Engineer: The target is a nucleotidyltransferase from Mycobacteriaceae, with this sequence: MTLPPCDGTFAALPYRDAPYPATLNEIEAHFVDAAPESTRHRRALIMRALRLHVDIVTTLASKHGTAVRIFLDGGFITWKPKAPRDADLVVLVPPAAYPHFVQPPLFPLWTLSEVGATLGQGGGEVHAEVLRPGFGLADCYVNPDLPTSRRTWHETWSAARDLSTDNVVEGPHKGYIEVVNDHG

The starting minibinder is: MRRRFRVKPEYREAMREIGGPDFDQDNAILIEIGLVRRYSDNPASYYVFLMHEKTGKTLLLPALFVEEIPD

Backbone model:
Amino acid sequence: MTLPPCDGTFAALPYRDAPYPATLNEIEAHFVDAAPESTRHRRALIMRALRLHVDIVTTLASKHGTAVRIFLDGGFITWKPKAPRDADLVVLVPPAAYPHFVQPPLFPLWTLSEVGATLGQGGGEVHAEVLRPGFGLADCYVNPDLPTSRRTWHETWSAARDLSTDNVVEGPHKGYIEVVNDHG
Amino acid sequence: MRRRFRVKPEYREAMREIGGPDFDQDNAILIEIGLVRRYSDNPASYYVFLMHEKTGKTLLLPALFVEEIPD
């Protein structure tokens, strides 16, 4: 699907009742190549992390005989003049398959808070308030694919942010993307 | 003292599919085993790491699906 320009009040996709289906190539064309020039280097790094993360989760889904849906939002899918920090993703997993995605070795795929680690045998401890995948280039969540999960994310990601204050403006003000993976 | 949770009634059937029959019972008590800071107002964006009190089975679950049992 050809994505519309992000030239309105919030520098974001126009509001839509459902996510915009787009391939990774369409996302790159619109949110790296066509984005403000000053932000393209950061956006290219985010795009590489996005491609890797999508490849990992779709490979994991295939391994378990299932398919996932991936929604994308955040400052990356805007034409703001400020460079985005990361891309925001949610992976919706069929309920019966959900446990396969949340086993402890897979925790690095997901954004987690209050992560502690013990380094070495001497008990050196470190703490991260928030640990994000993709070296901080991605902000990734996983939910069972249930109507309430879809509704919750639609409401959250239809809200926009005021360009000058960065405050959330509640209500249906913008759109977000469903990543369509054509690598099959 | 660890927080105690139960599956919200409207999600009990879905939880059988996710975690098996131990998680869909009205009296199932799930013990929080990892601290989760509230990341946002979206309860689907942060997790509780839970252990079933009777079976010891664990699951990382979005906060959306559970409610805290008061002491």
């Amino acid at each position: 699907m050809t994505l519309p320009p992000c030239d309105g009040t919030f520098a974001a996709l126009p509001y839509r009742d459902a996510p915009y289906p787009a391939t990774l190539n369409e996302i790159e064309a619109h949110f790296v190549d066509a984005a403000p020039e000053s932000t393209r280097h950061r956006r290219a790094l985010i795009m590489r992390a996005l491609r890797l993360h999508v490849d990992i989760v779709t490979t994991l889904a295939s391994k378990h005989g299932t398919a996932v849906r991936i929604f994308l939002d955040g400052g990356f899918i805007t034409w703001k003049p400020k460079a985005p920090r990361d891309a925001d993703l949610v992976v919706l997993v069929p309920p019966a398959a959900y446990p396969h995605f949340v086993q402890p070795p897979l925790f690095p795929l997901w954004t987690l808070s209050e992560v502690g680690a013990t380094l070495g045998q001497g008990g050196g401890e470190v703490h991260a308030e928030v640990l994000r995948p993709g070296f901080g280039l991605a902000d990734c969540y996983v939910n069972p694919d249930l109507p309430t999960s879809r509704r919750t994310w639609h409401e959250t990601w239809s809200a926009a942010r005021d360009l000058s204050t960065d405050n959330v403006v509640e209500g249906p003000h913008k759109g977000y993307i469903e990543v369509v993976n054509d690598h099959g | 003292m660890r927080r105690r949770f139960r599956v919200k009634p409207e999600y009990r059937e879905a939880m059988r599919e996710i975690g098996g029959p131990d998680f869909d019972q009205d009296n199932a008590i799930l013990i929080e085993i990892g601290l989760v800071r509230r990341y946002s107002d979206n309860p689907a964006s942060y997790y509780v790491f839970l252990m079933h009190e009777k079976t010891g089975k664990t699951l990382l679950l979005p906060a959306l699906f559970v409610e805290e049992i008061p002491d």

Analyst: All structures and binding effects here are a model's predictions, with nothing measured in an assay.

Engineer: What does F49N+L64K+F65L do to the binder?

Analyst: It comes out far behind in the prediction, with no reliable bound arrangement. In the parent, strand residue F49 rests against the target's F107, while loop residues L64 and F65 cover its P144, L146 and T148. Two hydrophobic side chains turn polar, which probably weakens the packing.

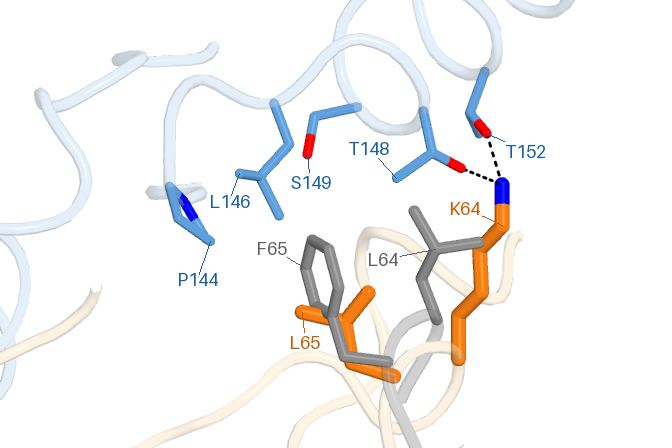
F65L and L64K near target P144, L146 and T148, with old side chains gray, new ones orange and target residues blue. Here and below, any dashes link polar atoms that lie close in one sampled model; the text follows the consensus of the predictions, so the two can differ.

Engineer: How about I18M+N42R?

Analyst: The prediction puts it far behind. In the first helix, M18 keeps isoleucine's contacts with target P95 and P144 and adds Y98. But loop residue 42 now lies against target T156 without its hydrogen bond, and binder P62 and L64 lose contact with target N143 and T148, respectively. Those losses may outweigh the gain.

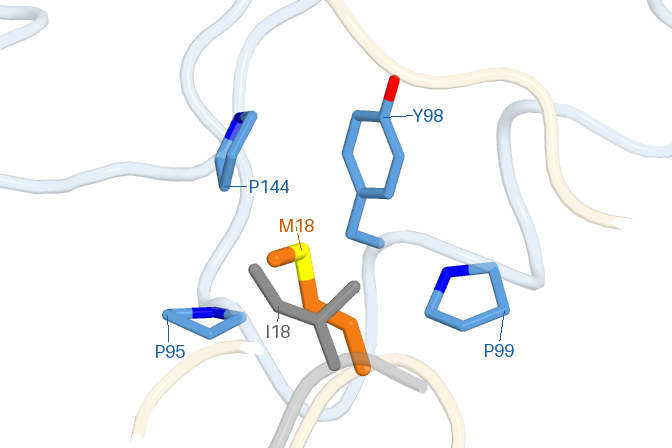
I18M beside target P95, Y98, P99 and P144.

Engineer: And E17F+P62W+L64N?

Analyst: That mutant also lands far behind, and the model cannot place it with confidence. Helix residue E17 lies against target P95 and A96 in the parent, and strand residue P62 against N143 and P144. Tryptophan may be too bulky for proline's spot, while asparagine removes leucine's hydrophobic contact with target T148.

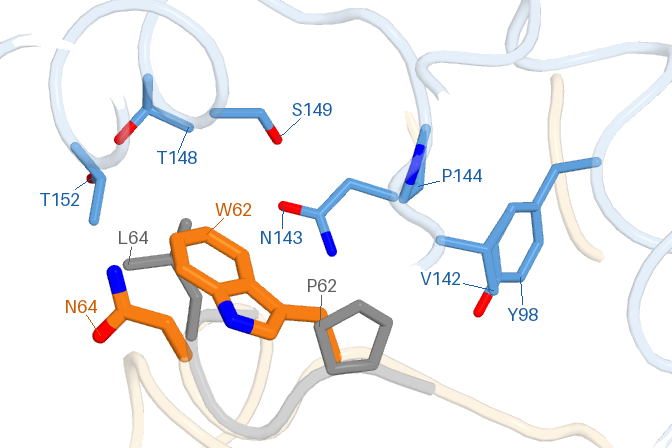
P62W and L64N, laid onto the parent's pose, near target N143, P144 and T148.

Engineer: What happens with A14F+R37N+Y47I?

Analyst: It falls far behind in the prediction, with its position uncertain. The parent's A14 touches target L146, and R37 meets S113 and E114. Strand residue Y47 lies against target L112 and V142 and hydrogen-bonds to the V142 backbone. Isoleucine has no hydroxyl for such a bond, though the other substitutions could matter as much.

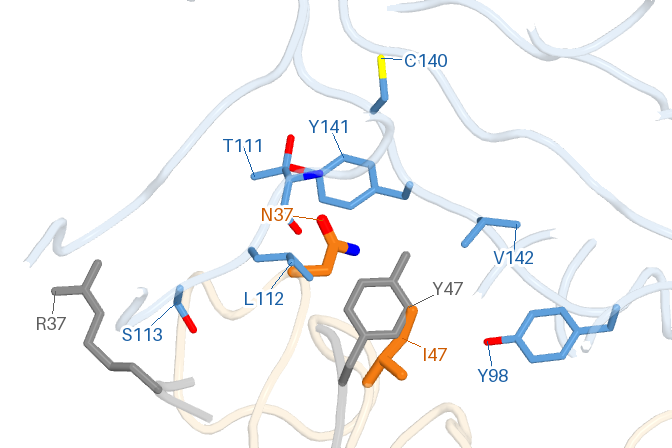
R37N and Y47I, laid onto the parent's pose, near target L112, S113 and V142.

Engineer: What about V36Y+F65L?

Analyst: This one comes out ahead in the prediction and becomes the parent. The contacts don't explain why. Loop residue 36 only grazes target S113 before and after, and L65 just brushes target P144 and L146, where phenylalanine sat firmly. Binder E17 also loosens from target P95, and Y39 loses its hydrogen bond to target R132.

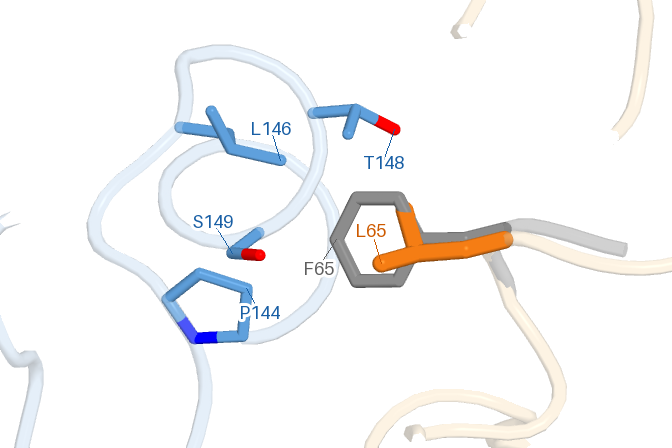
F65L beside target P144, L146 and T148.

Engineer: On that parent, how does A14V+P62F fare?

Analyst: Far behind, with no dependable predicted complex. Both substitutions enlarge small residues that sit directly against the target, A14 at L146 and P62 at N143 and P144. Crowding is a plausible cause, as with P62W.

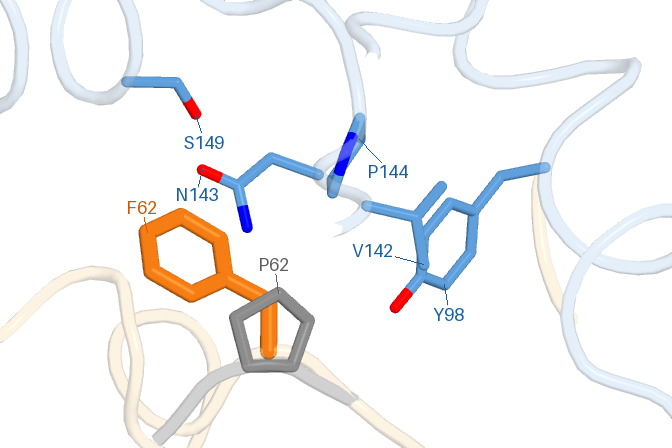
P62F near target V142, N143 and P144.

Engineer: What does Y11D+A44S+L64E give?

Analyst: It ends up far behind in the prediction. Helix residue 11 loses its hydrogen bond and close contact with target T148. Loop residue 44 loses its backbone hydrogen bond to target N143 and loosens from T152 and W153. E64 trades packing against target T148 for hydrogen bonds to S149 and T152, which apparently cannot compensate.

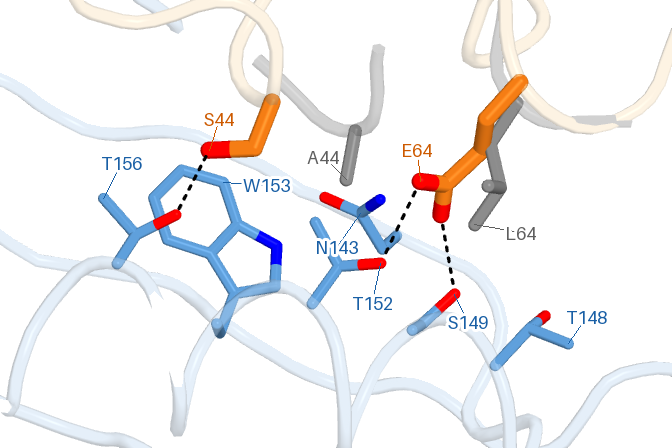
A44S and L64E near target N143, S149, T152 and W153, with the parent laid onto the new pose.

Engineer: And A14L+E17G+N42S?

Analyst: The model places it far behind and settles on no trustworthy arrangement. E17 and N42 make only light contact in this parent. Leucine may crowd target L146, and glycine tends to destabilize a helix, so either could contribute.

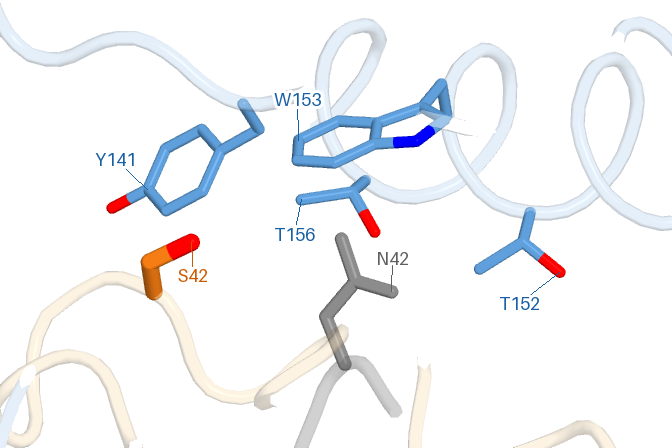
N42S, laid onto the parent's pose, near target T152, W153 and T156.

Engineer: How does E17K+A44I+L64Y compare?

Analyst: It comes out behind in the prediction. K17 skims target P95 and A96, as glutamate does. Y64 stays against target T148 and adds a hydrogen bond to S149. I44 still meets target T152 and W153 but loses the backbone hydrogen bond to N143, perhaps because its branched side chain shifts the loop.

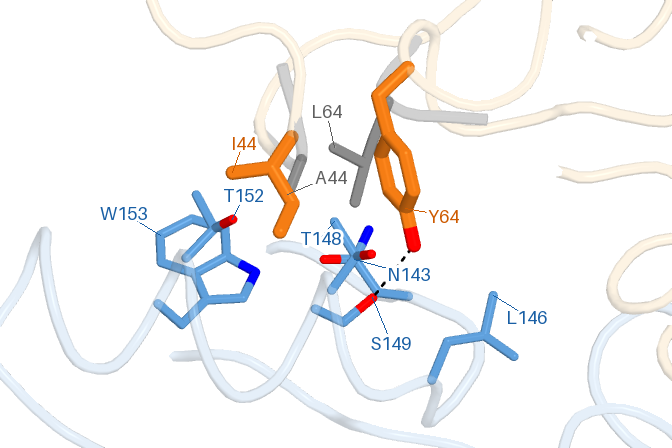
A44I and L64Y near target N143, T148, S149 and W153.

Engineer: What about N42R+L61F+L65N?

Analyst: Far behind again, without a credible predicted placement. All three positions touch the target only lightly in the parent: N42 near T156, strand residue L61 at Y98, and L65 at P144 and L146. Asparagine may suit that last, nonpolar patch poorly, but the contacts single out no cause.

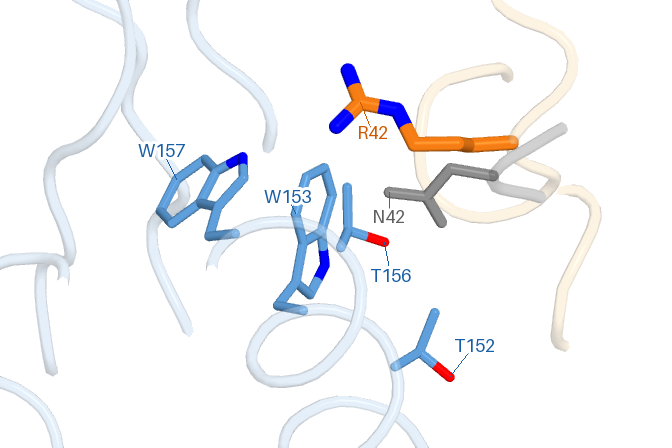
N42R near target T152, W153 and T156.

Engineer: And N42H+A44L+S45M, all in one loop?

Analyst: The prediction leaves it behind the parent. H42 hydrogen-bonds to target T156, L44 keeps the backbone bond to N143 and touches more of the target, and M45 retains serine's contacts with target Y141 and W153. Elsewhere, binder Y11 loses its hydrogen bond to target T148, and P62 and L64 lose contacts. A bulkier loop may pry neighboring parts of the interface apart.

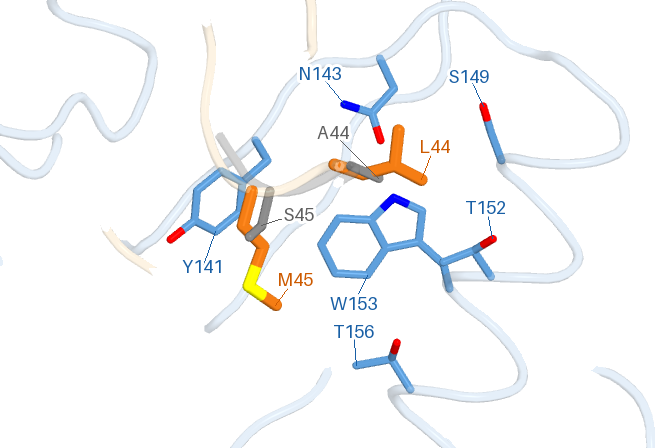
A44L and S45M near target Y141, N143, T152 and W153.

Engineer: What comes of A44I+F49K+L59M?

Analyst: It trails far behind in the prediction, with no clear binding position. Besides enlarging A44 and changing strand residue L59, which rests on target P99, it puts a charge where F49 meets target F107. Losing that aromatic pairing is a plausible cost, as with F49N, though neither substitution appears alone.

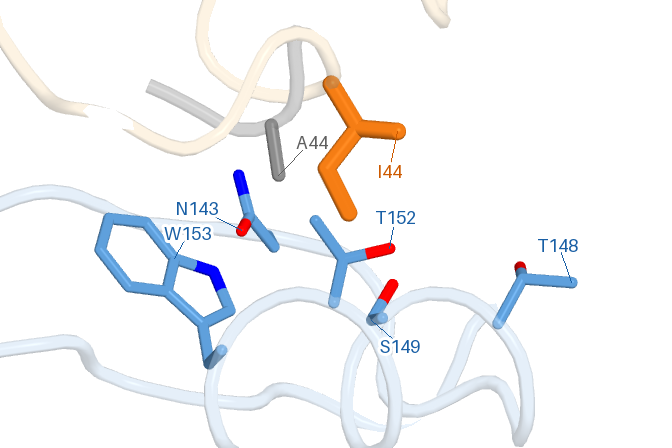
A44I near target N143, T152 and W153.

Engineer: How about Y11H+R37K+Y39R?

Analyst: It comes out ahead in the prediction and takes over as the parent. H11 stays against target T148 without tyrosine's hydrogen bond. In the loop, K37 settles more closely against target E114, a suitable partner for a positive side chain. R39 goes from tyrosine's glancing contact with E114 to lying along target S113 and V130 and hydrogen-bonding to Y141. The closer loop contacts may outweigh R39's nearness to the like-charged target R132.

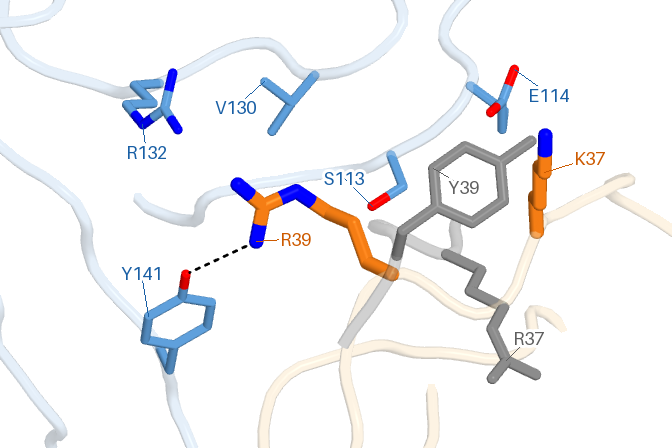
Y39R and R37K near target S113, E114, V130, R132 and Y141.

Engineer: From there, what does R39Y+P43V+A44R do?

Analyst: It drops far behind in the prediction. Y39 gives up arginine's contacts and lies against target E114, as does the previously unengaged residue 43. R44 loses alanine's hold on target N143 and W153, binder S45 leaves target Y141 and W153, and binder Y46 takes its place. The loop seems to have slipped out of its seat.

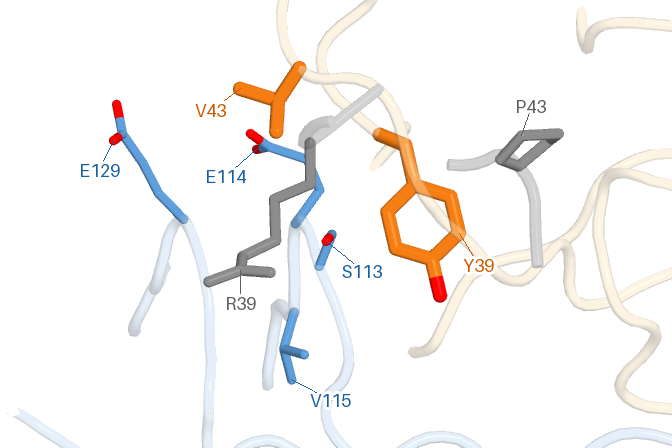
R39Y and P43V near target S113 and E114, with the parent laid onto the new pose.

Engineer: And D24A+L35A+T58E?

Analyst: The prediction puts this mutant ahead, so it becomes the parent. Loop residue 24 and strand residue 58 have no lasting target contact before or after, and loop residue 35 still only brushes target E114. Binder I18 shifts from target P99 toward Y98, but the contacts offer no clear explanation.

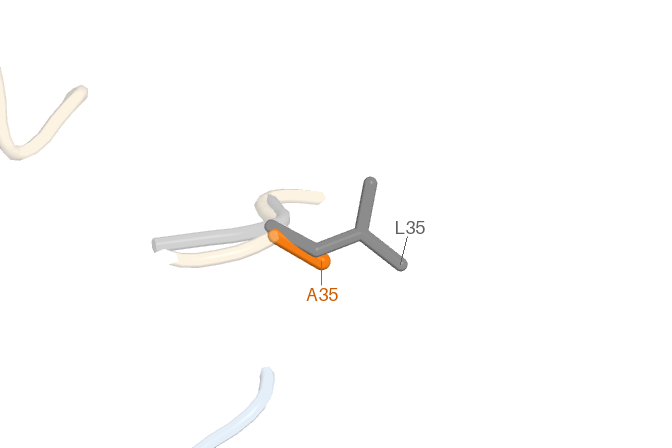
L35A, with no target residue close enough to be drawn.

Engineer: What about R38A+S45A?

Analyst: It comes out about level in the prediction, so the parent stays. Loop residue 38 has no stable contact either way, and A45 meets target Y141 and W153 as serine does, suggesting the hydroxyl is dispensable. Binder Y36 gains contact with target L112, while R39 loses target S113 and V130, and L64 loses S149.

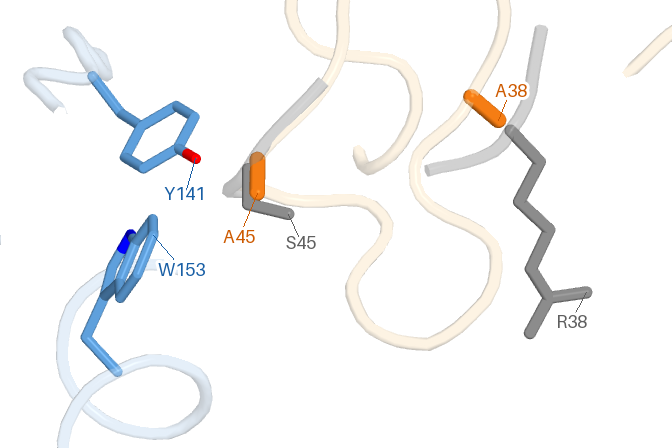
S45A and R38A, with target Y141 and W153.

Engineer: Which design is best overall?

Analyst: The one carrying V36Y+F65L, Y11H+R37K+Y39R and D24A+L35A+T58E. It comes out far ahead of the start in the prediction, with a confidently modelled interface. Its sequence is: MRRRFRVKPEHREAMREIGGPDFAQDNAILIEIGAYKRRSDNPASYYVFLMHEKTGKELLLPALLVEEIPD

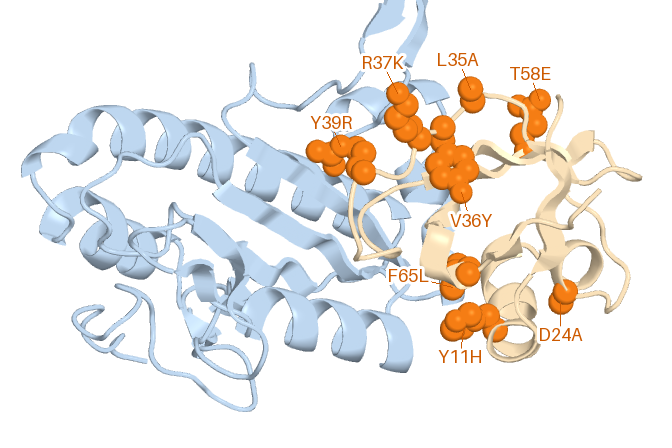
The final complex, with the target pale blue, the binder pale orange and side chains that differ from the start as orange spheres.

Engineer: So what does this target want from a binder?

Analyst: The predictions favor keeping a largely hydrophobic center. Binder Y47 lies against target L112 and V142 and hydrogen-bonds to the V142 backbone. F49 and L60 cover target F107, with L60's backbone bonded to Y98. I18 and L59 meet the target's P95 to P99 stretch, and L64 sits against T148.

They favor compact residues at the close approaches: A14 at target L146, P62 at N143 and P144, and A44 at W153, with its backbone bonded to N143. Serine or alanine suits position 45, and N42 supplies a hydrogen bond to target T156. At the edges, they favor H11 against target T148, K37 by E114 and R39 along S113 and V130.

Mutants that enlarge binder positions 14, 44 or 62, or put polar side chains at 49 or 64, all come out behind, even where they add hydrogen bonds. Since every mutant combines substitutions, these are patterns rather than isolated effects. The predictions favor avoiding such changes and varying the margins while the center stays intact.